User: What surface does this antibody Fv cover on its target, a bacterial HTH merR-type domain-containing protein?

Target: MTTTPEAATITPSMARQHNLTPGQVAEMFNVNPKTVARWASTGVLPSIRTPGGHRRFREADVVALLNR

Starting Fv: VH: QVQLVQSGAEVKKPGASVKVSCKASGYTFTSNGIHWVRQAPGQGLEWMGTIFPSVGITNYAQKFQGRVSMTRDTSTSTVYMELSSLRYEDTAVYYCARLVVRVTEGDEIRVLDYLDYWGQGTLVTVSS VL: QSVLTQPASVSGSPGQSITISCTGTSSNIGRYDSVSWYQQHPGKAPKLMIYEVSKRPSGVSSRFSGSKSGNTASLTISGLQAEDEADYYCFSFSRGFIGVFGGGTKLTVL

Backbone model:
């Protein structure tokens, strides 16, 4: 079962807030996109999925991860 | 070789705004964040905020929240810092500096960072 | 006003060693191993001397070393030379992804 902190209730506003792609996040942290995918699947970095199945990330959660 | 070249000195009146540019070269512009740091005459370094050019994400020091805006233009590899409602105490040299981020994933994820290259500085003088 | 405390000045003679302290809290220096040190000569931009507590970038003399214990980081300069006379700043991460500089230390070489 895939879990994210945001999965219980996804609103149109939450969807707009999740505008970062795995590639953009990987670039910010200087890591491989596979690493970002692992962070999403393990719940380290909260994410949602678009109707097409692609992961998206919220700016606030990405900035919080930079603080670790 | 990495370079950050900043725009020239500015003289502004109280209440005006200033926009300082920082053009990056010698690396992939979107691969690093940029910090803005200022230094008032005879004073120490003061962190103002960070921009990540790949996505335009910013994080500002609370002191400057509401008065500072950091933007970028990826087509020219340039970041901008705009400070509004200028006061006399905003007189300072303003620096841009390249942020290096490194992640380690031992027992817990850690994000480490430092400022490896600095621009030459831009003097902004606020006077009547 | 600075969260990180440095002595205002230190001095030493050519050939001696000196140490500059940088004291923070458990929410910055004590929590993160990302302390960096910057040297600034008059009228010049700062230059990175030490990162990640104790690492030296390429081109920085091995006379510069860094360490940390608890909430205090230290920059040690051995074999002091006239060109080491400058201002030195520590920098650390704080909670909320906020950068924090120390107040700076003026090093005088006598």
């Amino acid at each position: 079962m895939t879990t994210t902190p945001e999965a219980a209730t996804i609103t149109p506003s939450m969807a707009r807030q999740h505008n970062l792609t795995p590639g953009q996040v990987a670039e910010m942290f200087n890591v491989n996109p596979k690493t970002v995918a692992r962070w999403a699947s393990t719940g380290v970095l909260p994410s949602i999925r678009t109707p097409g199945g692609h992961r998206r990330f919220r700016e606030a959660d990405v900035v919080a991860l930079l603080n670790r | 070789q990495v370079q950050l070249v900043q725009s020239g000195a500015e003289v502004k009146k109280p209440g005006a705004s200033v926009k300082v540019s920082c053009k990056a070269s010698g690396y992939t512009f979107t691969s690093n964040g940029i910090h803005w740091v200022r230094q008032a005459p005879g004073q120490g370094l003061e962190w103002m905020g960070t921009i990540f050019p790949s996505v335009g994400i910013t994080n500002y020091a609370q002191k400057f929240q509401g008065r500072v805006s950091m933007t970028r233009d990826t087509s020219t590899s340039t970041v901008y810092m705009e400070l509004s409602s200028l006061r006399y105490e905003d007189t300072a040299v303003y620096y841009c500096a390249r942020l290096v981020v490194r992640v380690t994933e031992g027992d817990e994820i850690r994000v480490l960072d430092y400022l490896d290259y600095w621009g030459q500085g831009t003097l902004v003088t606020v006077s009547s | 006003q600075s969260v990180l405390t440095q002595p205002a000045s230190v001095s030493g003679s050519p050939g001696q060693s000196i140490t500059i302290s940088c004291t923070g809290t458990s929410s910055n220096i004590g929590r993160y191993d990302s302390v960096s040190w910057y040297q600034q000569h008059p009228g010049k931009a700062p230059k990175l001397m030490i990162y990640e507590v104790s690492k030296r970038p390429s081109g920085v003399s091995s006379r510069f070393s860094g360490s940390k214990s608890g909430n205090t980081a230290s920059l040690t300069i051995s074999g002091l030379q006239a060109e080491d006379e400058a201002d030195y700043y520590c920098f650390s991460f704080s909670r909320g992804f906020i950068g924090v500089f120390g107040g700076g230390t003026k090093l005088t070489v006598l």

Advisor: It covers a largely helical face, with hydrophobic M28, F29, W39 and L66 among polar E27, R38 and N67. Antibody residues are marked heavy-chain or light-chain and numbered sequentially along each chain; unmarked residues are the target's. Every structure and outcome here comes from prediction, not experiment. The template is the best design so far.

User: Where does light-chain F93W+F97V stand against the starting template?

Advisor: Behind it in predicted binding. The new tryptophan reaches L66, N67 and R68, but valine only grazes N67, where light-chain F97 packs against L66 and N67 and makes a backbone hydrogen bond. The added contacts apparently cannot compensate.

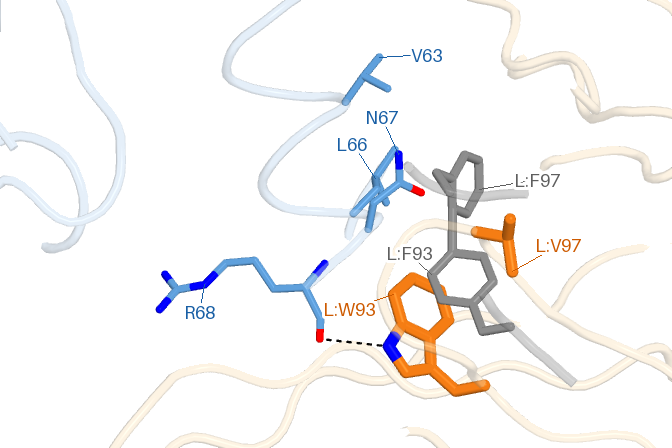
Light-chain F93W+F97V near target L66, N67 and R68, with old side chains gray, new ones orange and target residues blue. These views use one predicted model apiece and draw its polar contacts as dashes; the discussion ignores those that don't recur across predictions.

User: Is heavy-chain V111L + light-chain F97P harmful or helpful?

Advisor: Harmful, in the prediction. Leucine keeps the valine's contacts with F29 and L66. Proline hardly reaches N67, and light-chain Y32 loses N67 and R68, so the light-chain change is the likelier cause.

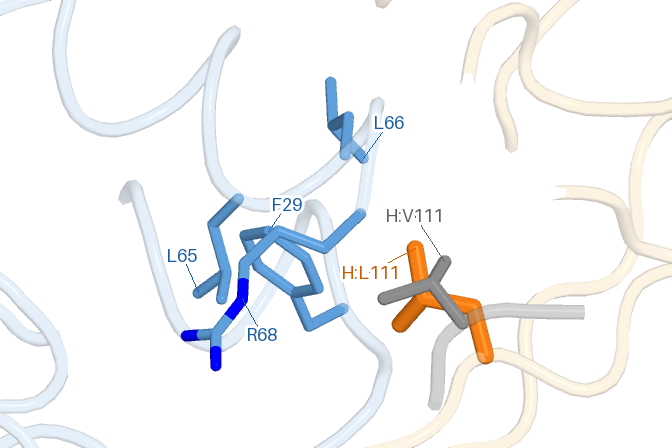
Heavy-chain V111L beside target F29 and L66.

User: What does light-chain R95H+I98M do to affinity?

Advisor: Predicted affinity stays about the same. The arginine only brushes N67, and histidine, isoleucine and methionine make no lasting contact, so little seems at stake.

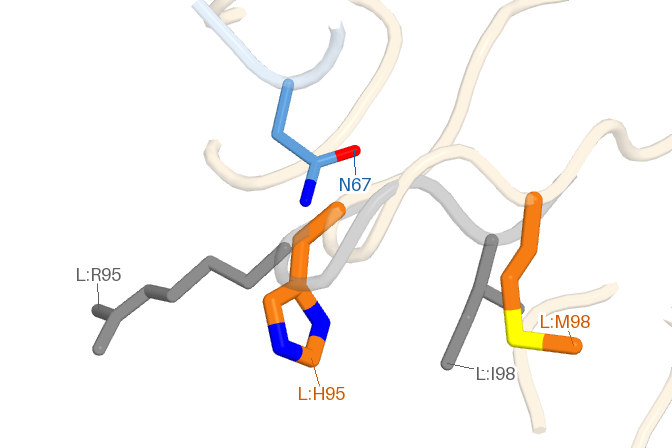
Light-chain R95H+I98M with target N67.

User: True or false: light-chain F93Y+F97L weakens binding.

Advisor: True, as modelled. Tyrosine gains a hydrogen bond to the L66 backbone, but leucine holds only L66, giving up the phenylalanine's contacts with N67. Light-chain Y32 loses its bond there too, suggesting that the grip on N67 matters.

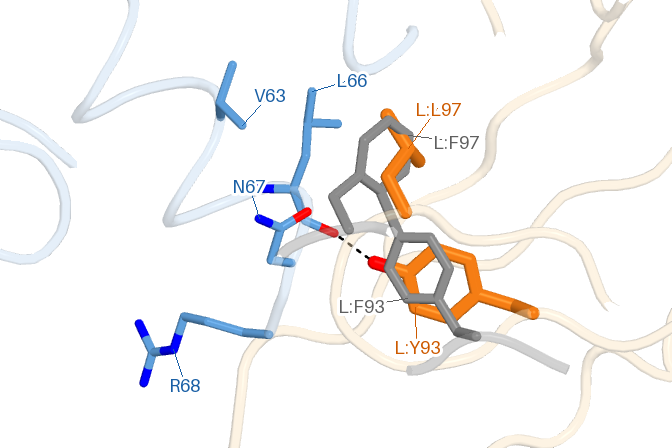
Light-chain F93Y+F97L near target L66 and N67.

User: How does heavy-chain I57R + light-chain F97W compare with the template?

Advisor: It is predicted far behind, with no reliable binding arrangement. Heavy-chain I57 normally rests against L20, M28 and E59. A long, charged arginine may suit that partly hydrophobic spot poorly, though the bulky tryptophan could also be responsible.

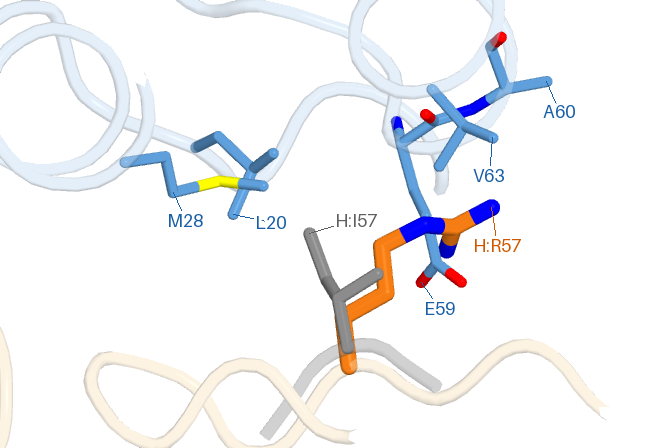
Heavy-chain I57R overlaid on the template's pose, near target L20, M28 and E59.

User: Does heavy-chain F52P+I57R + light-chain I98S help or harm?

Advisor: It does great predicted harm, and the complex cannot be placed with confidence. Light-chain I98 has no stable contact to lose, but proline removes the ring lying against M28 and L66, and arginine again replaces isoleucine. Disrupting the cover over M28 is a plausible cause.

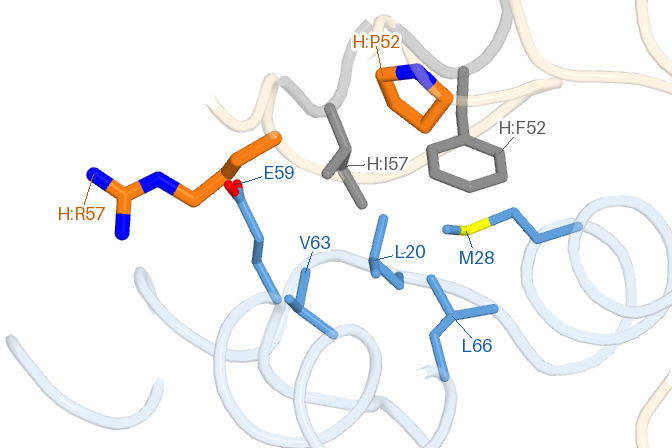
Heavy-chain F52P+I57R overlaid on the template's pose, near target L20, M28 and L66.

User: What happens to affinity with heavy-chain S54N+D113Q?

Advisor: Computed affinity rises, making this the template. Serine simply rests against E27, whereas asparagine also hydrogen-bonds to it and to the Q24 backbone. Glutamine bonds to the L66 backbone, which aspartate does not reach. Both amides can donate hydrogen bonds, and either may contribute. Light-chain F97 also picks up V63.

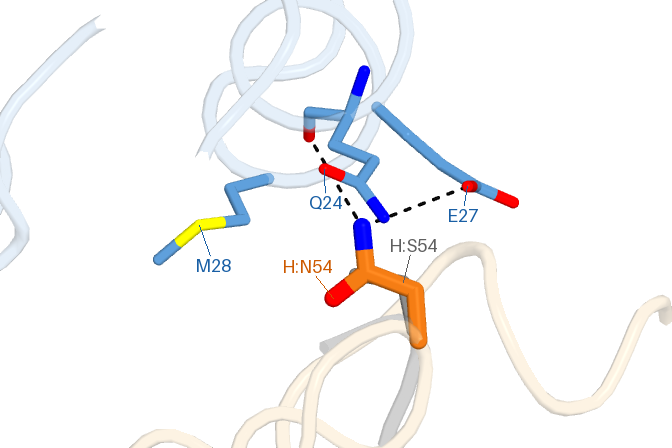
Heavy-chain S54N beside target Q24 and E27.

User: True or false: heavy-chain N54R+T58V + light-chain R95D makes a weaker binder.

Advisor: True, by prediction. Arginine forms a salt bridge with E27 but gives up the asparagine's bond to the Q24 backbone, perhaps a poor trade. Valine, like threonine, only skims E59, and aspartate loses a faint touch on N67.

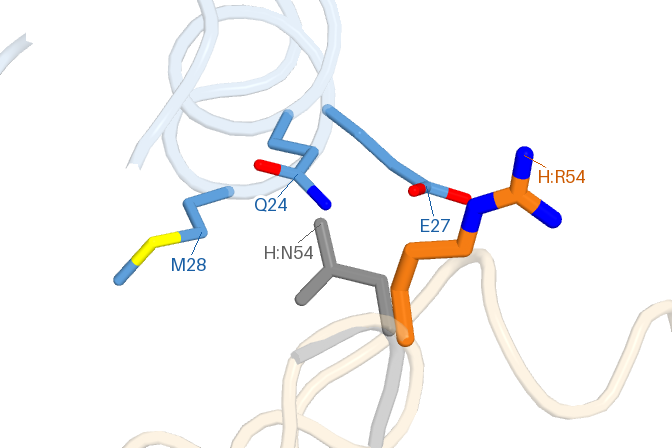
Heavy-chain N54R beside target Q24 and E27.

User: Where does heavy-chain V103E + light-chain F97W rank?

Advisor: Far below the template in modelled binding, and the pose shifts. Heavy-chain V103 nestles against F29, V31 and W39; glutamate keeps only V31 and bonds to T35. Tryptophan moves onto F29 and L66, and the salt bridge from heavy-chain E105 to R38 disappears. The hydrophobic patch probably resists a charge, although tryptophan may share the blame.

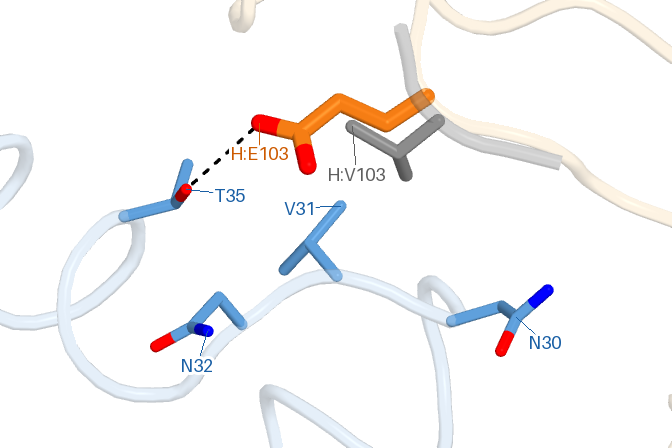
Heavy-chain V103E near target V31 and T35, with the old binder laid onto the new pose.

User: Is heavy-chain V55Y+V101A + light-chain R95F good or bad for the complex?

Advisor: Very bad, computationally, with no trustworthy pose. Tyrosine may crowd L20 and Q24, where heavy-chain V55 sits, while alanine offers F29 less surface than heavy-chain V101. The phenylalanine replaces a marginal contact. Their effects cannot be separated.

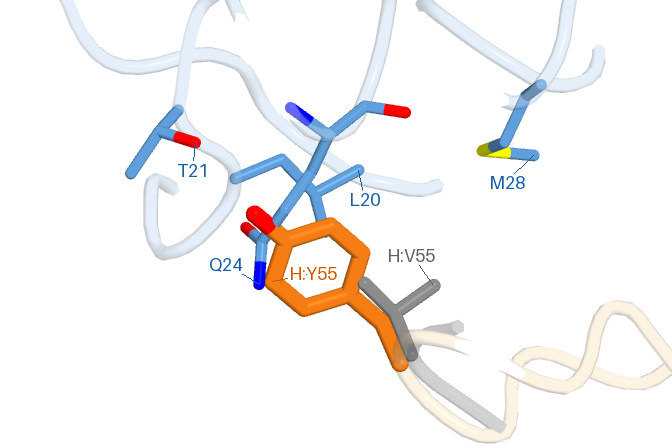
Heavy-chain V55Y overlaid on the template's pose, near target L20 and Q24.

User: How does heavy-chain F52A+R110N affect affinity?

Advisor: It sharply reduces predicted affinity. Alanine still touches M28 but no longer reaches L66, while asparagine gives up only a glancing contact with R68. Losing the ring that spans two hydrophobic residues is the likelier explanation.

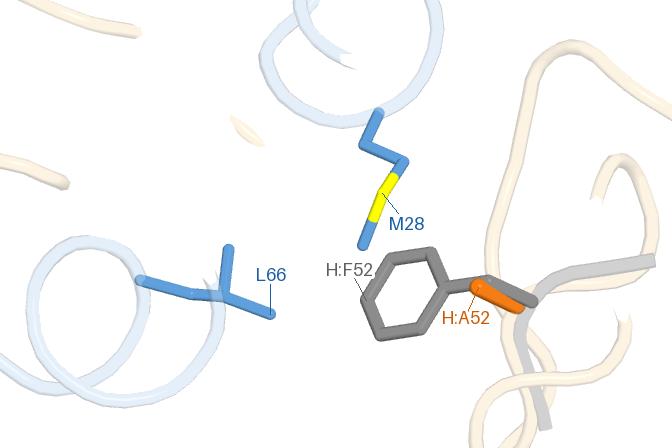
Heavy-chain F52A with target M28 and L66.

User: True or false: heavy-chain L112R + light-chain F97Y loosens binding.

Advisor: False; predicted binding strengthens, and this becomes the template. Neither leucine nor arginine steadily touches the target. Tyrosine keeps the phenylalanine's current contacts with V63 and N67, adding L66 and a backbone bond to N67, which light-chain S94 now bonds to as well. Keeping a ring of similar size probably suits this site, though the arginine could act indirectly.

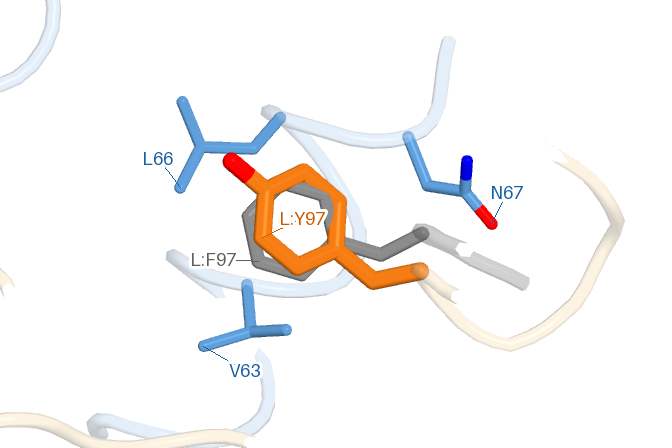
Light-chain F97Y against target V63, L66 and N67.

User: Where does heavy-chain I57L + light-chain F93Y+S94T stand?

Advisor: Ahead in the prediction, so it is the new template. Leucine keeps M28 and E59 and trades L20 for V63, staying hydrophobic with a different shape. Tyrosine only grazes N67, like the phenylalanine, and threonine preserves the serine's backbone bond. Light-chain Y32 loses a bond, so the contacts do not clearly explain the gain.

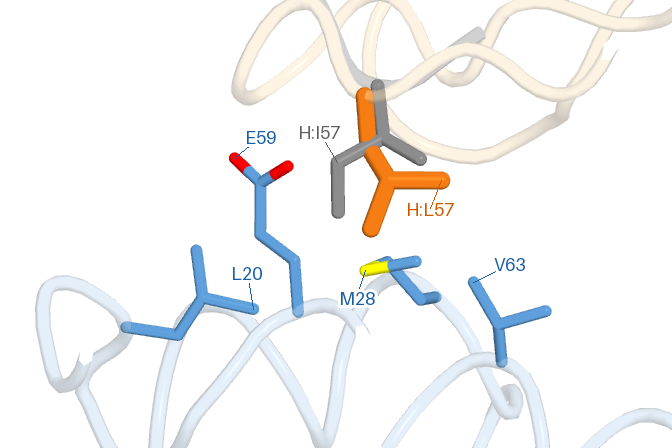
Heavy-chain I57L among target L20, M28, E59 and V63.

User: Is heavy-chain V103I + light-chain Y97S helpful or harmful?

Advisor: Harmful, as computed. Isoleucine retains F29, V31 and W39. Serine keeps the backbone bond to N67 but loses all the ring's packing on V63, L66 and N67, suggesting that the bond alone is insufficient. Heavy-chain E105 and light-chain T94 also lose hydrogen bonds.

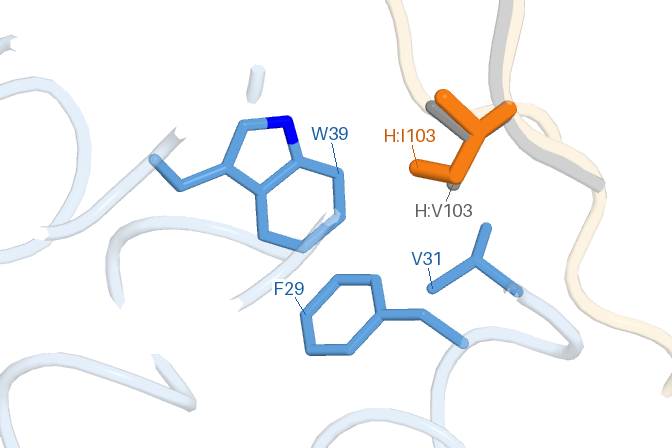
Heavy-chain V103I against target F29, V31 and W39.

User: What does heavy-chain E105D + light-chain T94V do to affinity?

Advisor: Modelled affinity falls steeply. The shorter aspartate still pairs with R38 but misses the hydrogen bond to W39. Valine, threonine's nonpolar look-alike, loses the backbone bond to N67, and light-chain Y97 slips off L66. Both conservative mutations may be costly.

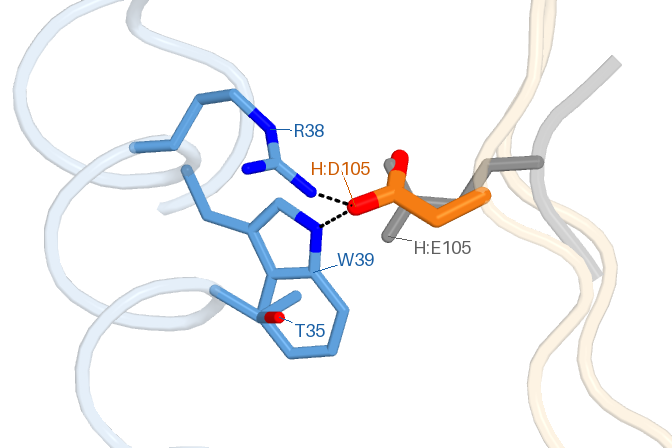
Heavy-chain E105D near target R38 and W39.

User: True or false: heavy-chain V55L+R110Y weakens binding.

Advisor: True, in the model. Leucine touches L20 and Q24 just as valine does, and tyrosine, like arginine, scarcely meets R68. The contacts leave the decline unexplained.

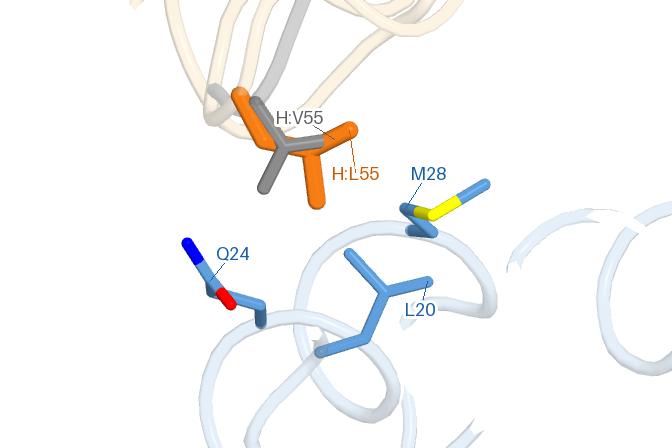
Heavy-chain V55L beside target L20 and Q24.

User: Which design comes out best overall?

Advisor: The one carrying heavy-chain S54N+I57L+L112R+D113Q and light-chain F93Y+S94T+F97Y. It is predicted to bind far better than the start, with a confidently modelled interface.

Final Fv: VH: QVQLVQSGAEVKKPGASVKVSCKASGYTFTSNGIHWVRQAPGQGLEWMGTIFPNVGLTNYAQKFQGRVSMTRDTSTSTVYMELSSLRYEDTAVYYCARLVVRVTEGDEIRVRQYLDYWGQGTLVTVSS VL: QSVLTQPASVSGSPGQSITISCTGTSSNIGRYDSVSWYQQHPGKAPKLMIYEVSKRPSGVSSRFSGSKSGNTASLTISGLQAEDEADYYCFSYTRGYIGVFGGGTKLTVL

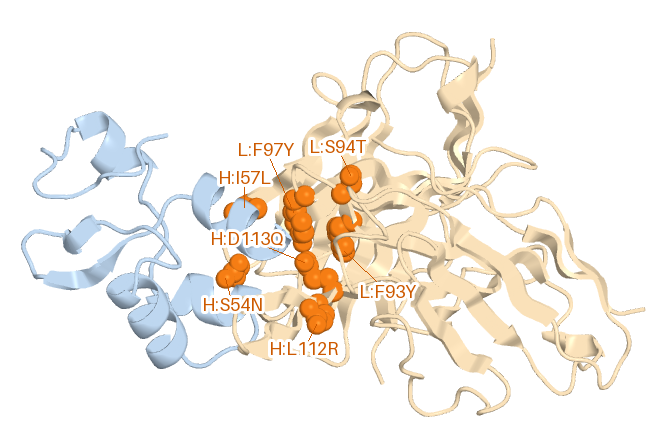
The final complex, with the target pale blue, the binder pale orange and side chains that differ from the start as orange spheres.

User: What does this target want from a binder?

Advisor: The predictions favor well-fitted hydrophobic cover: heavy-chain F52 and L57 over M28, heavy-chain V55 by L20, and heavy-chain V101, V103, I109 and V111 across the F29 and W39 patch. At light-chain 97 they favor tyrosine, or else phenylalanine, against V63, L66 and N67.

Around that core, they favor polar groups of suitable reach: heavy-chain N54 for Q24 and E27, heavy-chain E105 for R38 and W39, heavy-chain Q113 for the L66 backbone, and light-chain backbone bonds to N67.

They argue against charges at heavy-chain 57 or 103, extra bulk at heavy-chain 55, removing the ring at heavy-chain 52, shortening heavy-chain 105, and non-aromatic residues or tryptophan at light-chain 97. Since every variant combines mutations, these single-position preferences remain inferences.